The surface this nanobody covers is a patch of helices and connecting loop on a putative acyl carrier protein from Actinomycetes, where exposed methionines, valines and aromatic rings lie beside several glutamates.

Target sequence: MEDRIIAIVLAHTSLGAAGTVLGNDTDLWAAGMSSVHSVNVMMAVEDEFDIEFPEELLTRATFTSVASIAAAVRSQSADVAMASA

Starting nanobody (VHH): QVQLQESGGGLVQAGGSLRLSCAASGRTLRYYTIGWFRQAPGKEREFVAAISWSSGSTKYVDSVKGRFTISRDNSKNTVYLEMNSLKPEDTAVYYCGAGANLVFPGLSDDDVDYWGQGTQVTVSS

Predicted complex (target, then binder):
Amino acid sequence: MEDRIIAIVLAHTSLGAAGTVLGNDTDLWAAGMSSVHSVNVMMAVEDEFDIEFPEELLTRATFTSVASIAAAVRSQSADVAMASA
Amino acid sequence: QVQLQESGGGLVQAGGSLRLSCAASGRTLRYYTIGWFRQAPGKEREFVAAISWSSGSTKYVDSVKGRFTISRDNSKNTVYLEMNSLKPEDTAVYYCGAGANLVFPGLSDDDVDYWGQGTQVTVSS
Repeated sequence: MEDRIIAIVLAHTSLGAAGTVLGNDTDLWAAGMSSVHSVNVMMAVEDEFDIEFPEELLTRATFTSVASIAAAVRSQSADVAMASA
Repeated sequence: QVQLQESGGGLVQAGGSLRLSCAASGRTLRYYTIGWFRQAPGKEREFVAAISWSSGSTKYVDSVKGRFTISRDNSKNTVYLEMNSLKPEDTAVYYCGAGANLVFPGLSDDDVDYWGQGTQVTVSS
């Protein structure tokens, strides 16, 4: 999961172009992710994992790192499965 | 890519009302907060009101609370600012702006990614 999220961040931000090494805990905002980049990352994560984040997860904290994005995705995959049941 | 178009500005007497519209277009609107800002002659642009596109949560600057109402119509991709009990001090160019939900609640024009062209509101005594 985290590897897929890293790929999304590299594809939708300029972080990879600067030679920045992205770890799961890298602070994406401090590394230079812009407001526009964050929208592209949010949209790509939702498409990749076939989820729709609720408003309480569309926060700066959720999108601070690959690890925090992954935790949010896992919470929604479980919620989606429960809702379908 | 978000595009914003303001309308509804004009000349009104003190105590009067106007409704501004901000028509938004773009495929990513659900991730944005839409806000109204205003700039009076010789002053810096200041925050007026904002509404989150996804949640509908609103915020207002204290000077307009109880007089201005921000709302949205998701079917028309339009945000409205209903301005009541207008004062000469409300005279300004009003801009709508869009910033990502993650940063826009900071309520600063530095957090705005896309601006409209502005619409003039003039309140005469």

Numbering is sequential along each chain rather than by an antibody scheme. All structures here are computer models, and the binding effects are predicted from them, not measured.

At the start, the binder's CDR1 lies across target V39, M42, M43, E46 and E52, while its CDR3 covers target W29, S35, V36, M42, T59 and F63. Each step mutates the best design so far.

Step 1 is L102→Q in CDR3, and the predicted affinity shows no real departure from the starting design. The leucine rests against target W29, M42, T59 and F63, while glutamine keeps only W29 and T59. You might expect a polar amide to be costly on such a greasy patch, but the position seems tolerant. With nothing gained, leucine stays.

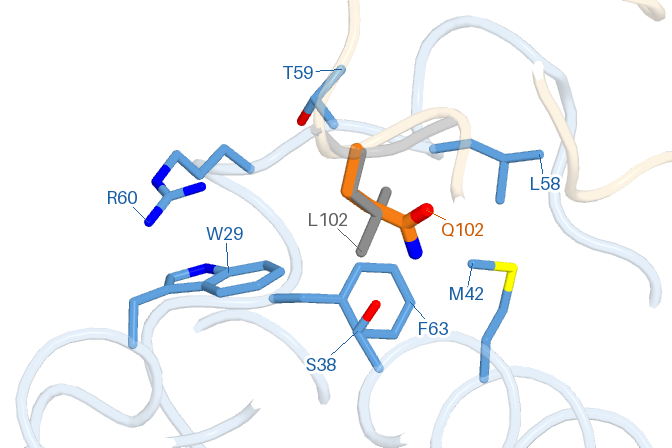
L102→Q among target W29, S38, M42, L58, T59, R60 and F63, with the old side chain gray, the new one orange and target residues blue. These views use one predicted model apiece and draw its polar contacts as dashes; the text counts only contacts that most of the models share.

For step 2, R30→V in CDR1, the computed binding call is a loss. Arginine forms salt bridges with target E46 and E52 and also lies against E52. Valine cannot be placed reliably in the model. Being short and uncharged, it presumably has no way to engage those carboxylates, and it is not kept.

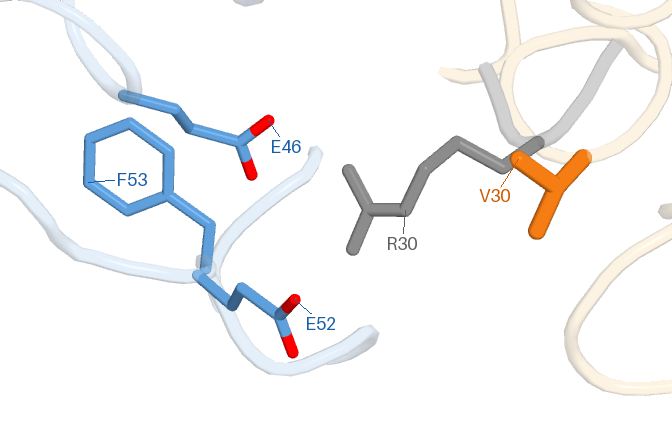
R30→V beside target E46, E52 and F53.

Step 3 makes A100→P + S108→G in CDR3, and the modelled affinity seems about the same. Proline has no backbone NH, and position 100 loses its backbone hydrogen bond to target S35, though it still touches S35 and adds V39. Binder L102 picks up target S38, and binder D113 leaves target V36. Position 108 has no consistent partner either way. The gains and losses may cancel, and neither mutation is carried forward.

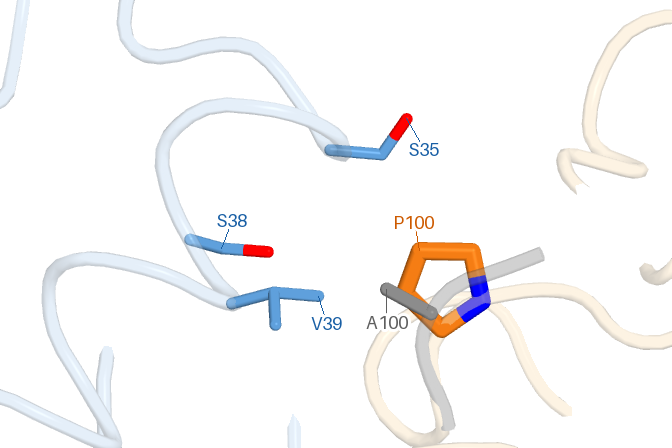
A100→P next to target S35, S38 and V39.

Introducing L102→M in step 4 leaves the predicted affinity essentially unchanged. Methionine keeps the leucine's partners, adds target S38, V39 and L58, and makes a backbone-to-backbone hydrogen bond with target R60. That richer set of contacts does not explain the flat result, a useful warning against judging a design by how much it touches. Leucine stays.

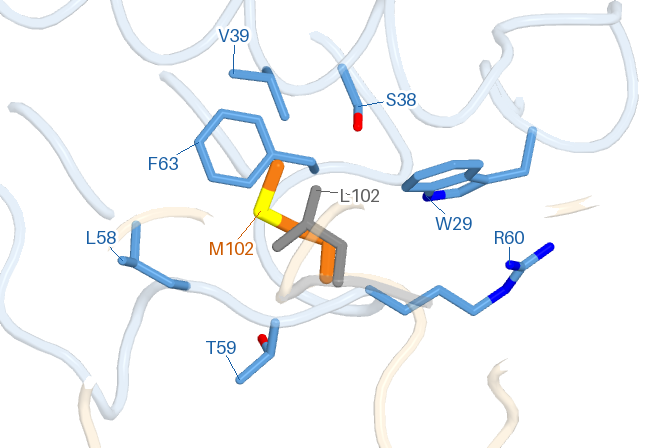
L102→M with target W29, S38, V39, L58, T59, R60 and F63.

If R30→N is introduced, as in step 5, binding is expected to weaken. Asparagine has no well-defined placement where arginine pairs with target E46 and E52. A polar replacement thus fares like the nonpolar one, suggesting that the site needs charge, reach or both. The starting design remains the best so far.

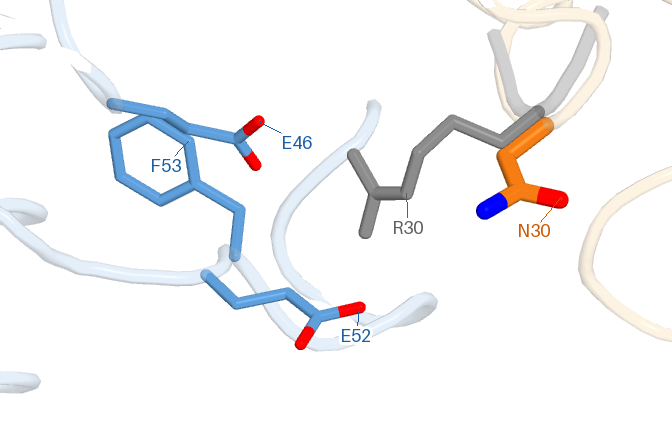
R30→N near target E46, E52 and F53.

Step 6 is S54→K in CDR2, with predicted affinity level with the best design so far. Serine only grazes target E55 and L58. A lysine near glutamates looks attractive on paper, but its position is uncertain in the model, so no salt bridge can be claimed. Serine is retained.

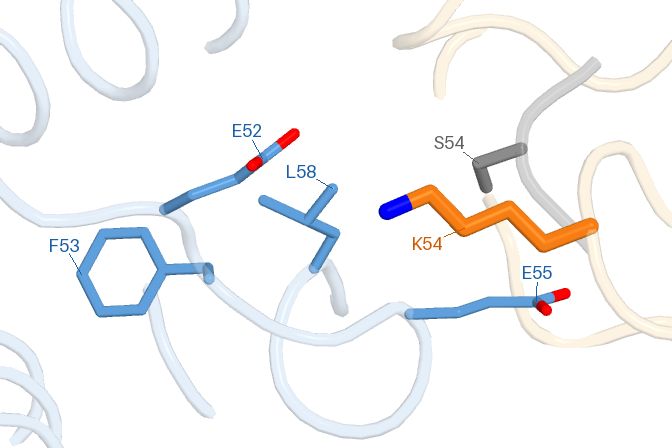
S54→K alongside target E52, F53, E55 and L58.

The computed call for step 7, Y114→F in CDR3, is no change in binding. Tyrosine just brushes target V36, and phenylalanine makes no lasting contact. The hydroxyl probably does little at this edge of the interface, and the design stays as it is.

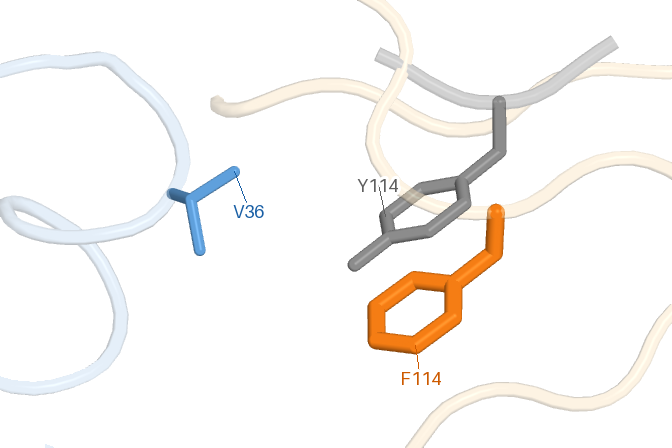
Y114→F and target V36.

In step 8, the CDR3 variant N101→I appears to have higher predicted affinity than the best design so far. Asparagine hardly reaches target L58, whereas isoleucine settles against both M42 and L58. A branched hydrocarbon suits those nonpolar side chains, and covering them plausibly outweighs the lost contact between binder T28 and target M43. I101 is carried forward.

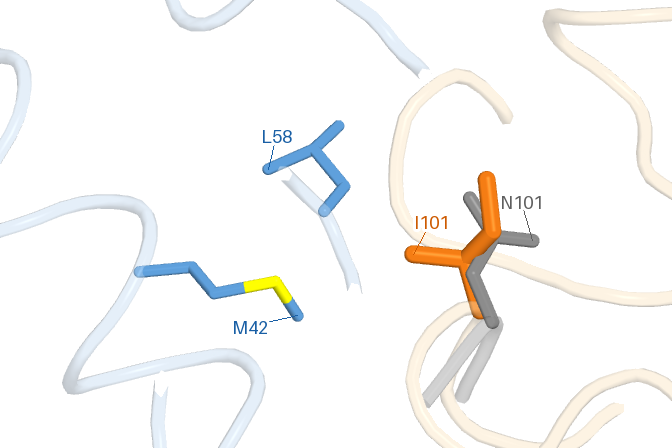
N101→I with target M42 and L58.

Introducing Y31→L + S52→T in step 9 raises the predicted affinity by a large margin. In CDR1, leucine keeps the tyrosine's contacts with target V39, M42 and M43, gives up E46 and its hydrogen bond, and reaches L58. In CDR2, serine 52 has no stable partner, but threonine hydrogen-bonds to target E55 and rests against it.

The neighbours shift too. Binder S55 gains a hydrogen bond to target E55, binder I101 also meets E55, and binder T28 regains target M43. Meanwhile binder A100 and D113 lose hydrogen bonds to target S35, and binder L102 leaves target L58. A better nonpolar fit plus a CDR2 grip on E55 is a reasonable reading, but the credit cannot be divided. Both mutations are kept.

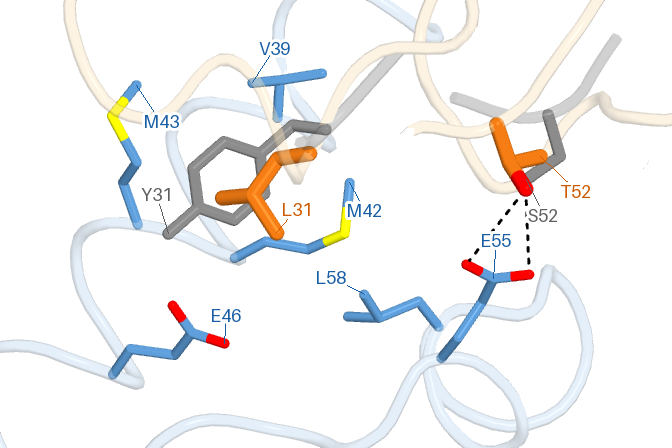
Y31→L + S52→T with target V39, M42, M43, E46, E55 and L58.

If L31→Y + A100→P goes in at step 10, binding is predicted to weaken. Tyrosine recovers its hydrogen bond to target E46 but loses L58, and proline adds target V39 to its S35 contact. Binder R27 replaces T28 against target M43. Since proline is tolerated in step 3, suspicion falls on the tyrosine, although that comparison involves a different background. The pair is dropped.

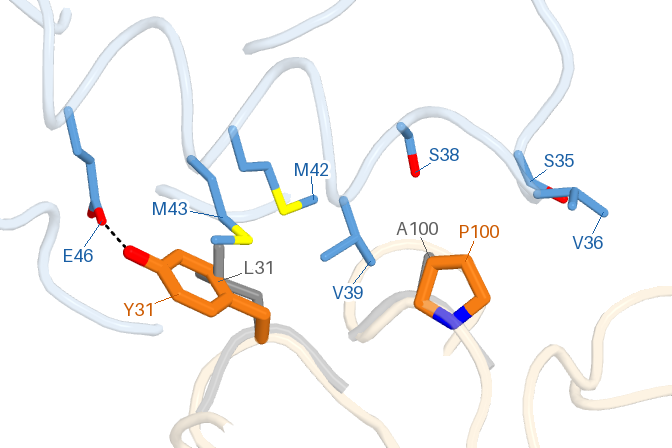
L31→Y + A100→P with target S35, V39, M42, M43 and E46.

Step 11, I101→K, registers a steep decline in predicted affinity. Isoleucine sits against target M42, E55 and L58, while the model cannot settle on a placement for lysine. Even with E55 nearby, putting a charge against methionine and leucine is probably too costly. Isoleucine stays.

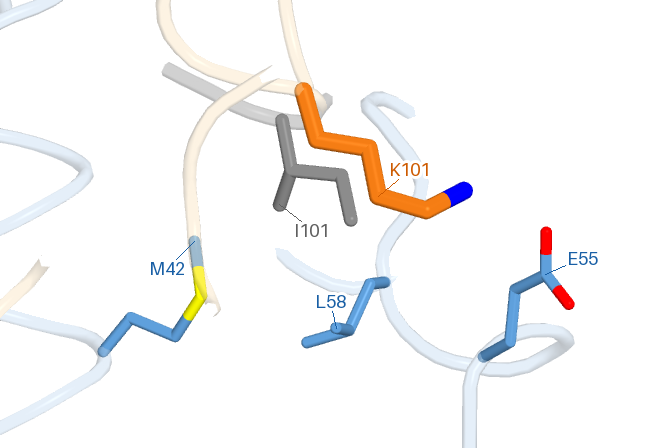
I101→K among target M42, E55 and L58.

For step 12, D113→S in CDR3, the computed binding call is a gain. Aspartate presses against target V36, which the smaller serine only skims. Less contact can help if it spares a carboxylate from shedding water beside a nonpolar group, and removing negative charge may also suit this acidic target. Both explanations are inferences. S113 joins the best design so far.

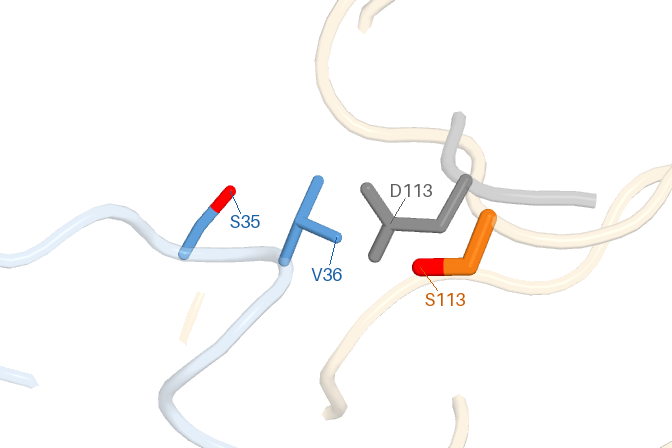
D113→S near target S35 and V36.

Step 13 tries R30→Q, and the modelled affinity looks far lower. The salt bridges to target E46 and E52 disappear, leaving glutamine in glancing contact with E52 and L58. Glutamine is longer than valine or asparagine and still cannot stand in, which strengthens the case for a positive charge here. Arginine is retained.

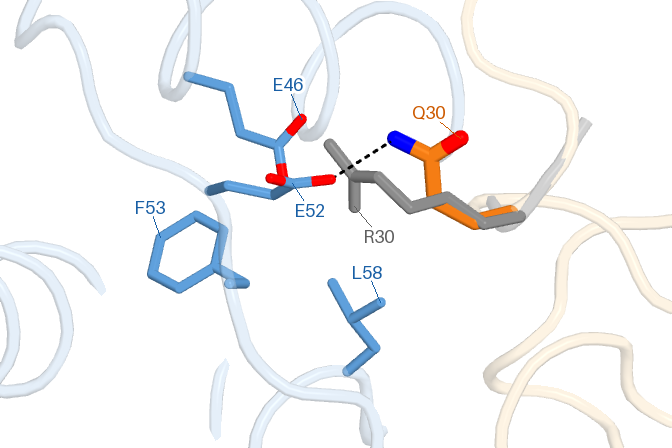
R30→Q with target E46, E52, F53 and L58.

Introducing L31→P + S54→D in step 14 sharply reduces predicted affinity. Proline holds on to target V39, M42 and M43 but loses L58, and binder I101 and L102 both come away from target M42. Binder S54, which by now lies against target E55 and makes a backbone hydrogen bond with it, becomes a carboxylate close to that glutamate. Binder R30 gains a hydrogen bond to the backbone of target F53, evidently not enough. Repulsion, looser packing or both could be responsible, and neither mutation is kept.

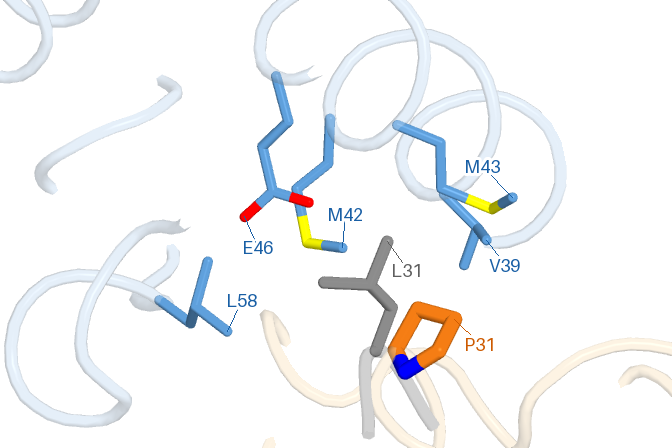
L31→P beside target V39, M42, M43, E46 and L58.

If step 15's D111→E + S113→D is introduced, binding is expected to weaken. In CDR3, D111 hydrogen-bonds to target S35, which the longer glutamate scarcely meets. Aspartate at 113 returns to target V36. That reversal of step 12 could explain the loss alone, so the cost of the glutamate is unclear. Both are discarded.

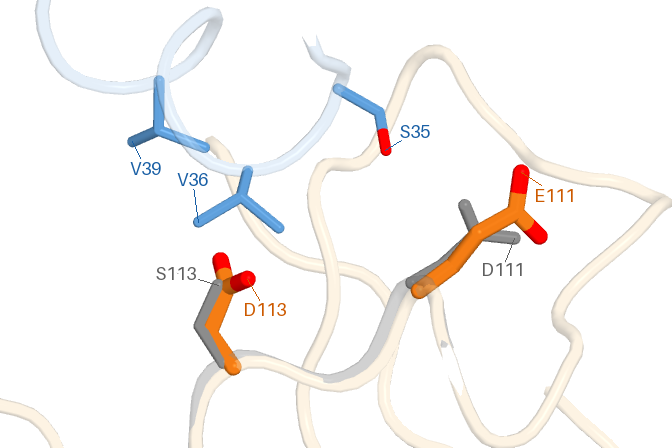
D111→E + S113→D with target S35, V36 and V39.

Step 16, S55→G + S113→D, shows a large predicted decline from the best design so far. Glycine keeps a backbone hydrogen bond to target E55 but lacks the serine's side-chain bond, and aspartate again leans on target V36. Binder S54 trades packing against E55 for another hydrogen bond, binder A100 replaces D111 in bonding to target S35, and binder L102 regains target L58. The drop is larger than undoing step 12 would suggest, so the serine at binder position 55 probably contributes. The pair is not kept.

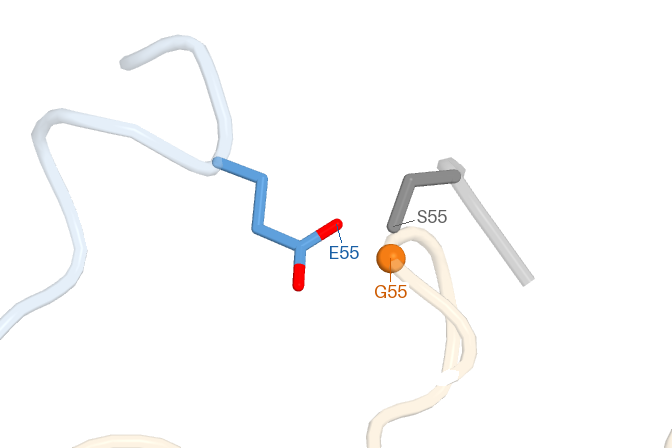
Binder S55→G next to target E55.

The computed call for step 17, T52→S + S55→G, is a loss of binding. Both original residues hydrogen-bond to target E55. Afterwards, serine 52 is only marginally in touch with it, glycine 55 has no persistent contact, and binder S54 no longer rests against it. This supports the idea that CDR2 holds the glutamate as a unit, without separating the two mutations. The design is left unchanged.

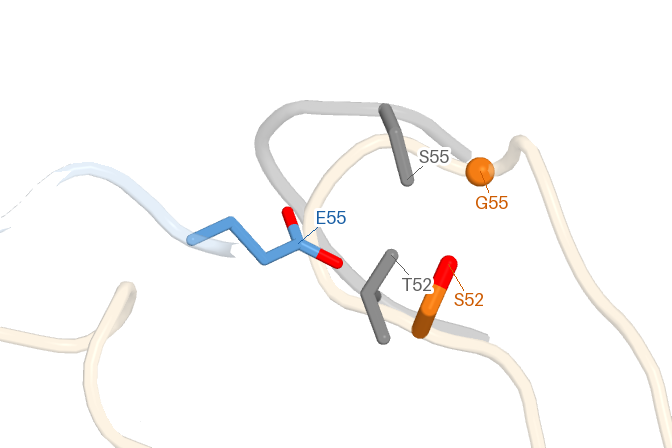
T52→S + S55→G around target E55.

In step 18, the T28→L + I101→D variant appears to have far lower predicted affinity. Beforehand, binder T28 touches target M43, and binder I101 touches target M42, E55 and L58. Neither replacement can be positioned with confidence. Aspartate would put a negative charge beside both nonpolar residues and a glutamate, making it a likely culprit, but T28→L is never tested alone. Neither is carried forward.

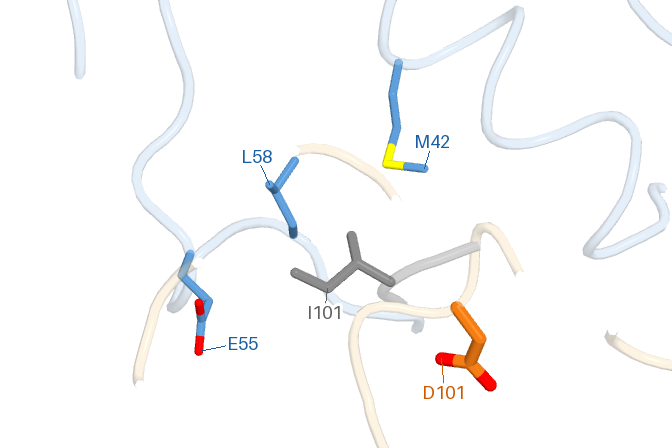
I101→D, laid onto the earlier design's pose, with target M42, E55 and L58.

The best design overall is the one from step 12, carrying Y31→L + S52→T + N101→I + D113→S. It is predicted to bind far better than the start, and its interface is modelled with confidence.

Final sequence: QVQLQESGGGLVQAGGSLRLSCAASGRTLRLYTIGWFRQAPGKEREFVAAITWSSGSTKYVDSVKGRFTISRDNSKNTVYLEMNSLKPEDTAVYYCGAGAILVFPGLSDDDVSYWGQGTQVTVSS

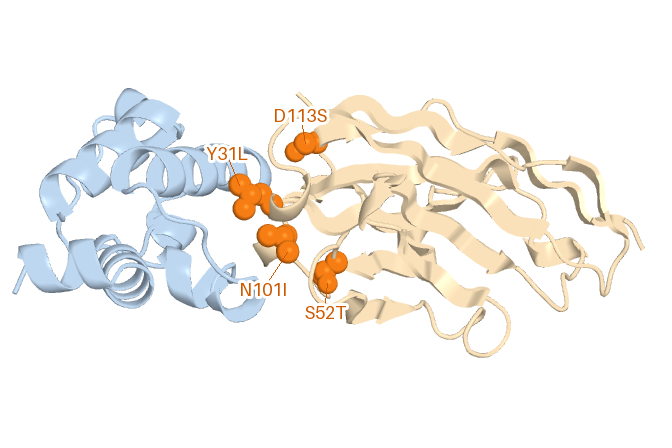
The whole final complex, with the target pale blue, the binder pale orange and side chains that differ from the start as orange spheres.

For this target, the predictions favor a nonpolar centre with specific polar partners around it. Aliphatic side chains at binder positions 31 and 101, here leucine and isoleucine, together cover target V39, M42, M43 and L58, with binder T28 and Y32 alongside. Binder L102 covers the patch around target W29 and F63, though glutamine and methionine do about as well in the starting background.

Around that centre, the predictions favor arginine at binder position 30 for target E46 and E52, and small hydroxyl-bearing residues at binder positions 52, 54 and 55 for target E55. Binder D111 supplies a hydrogen bond to target S35, while a small neutral serine is preferred to aspartate at 113. They argue against neutral replacements for R30 and against charge at 101. On the weaker evidence of paired mutations, they also disfavor proline or tyrosine at 31, aspartate at 54 and glycine at 55.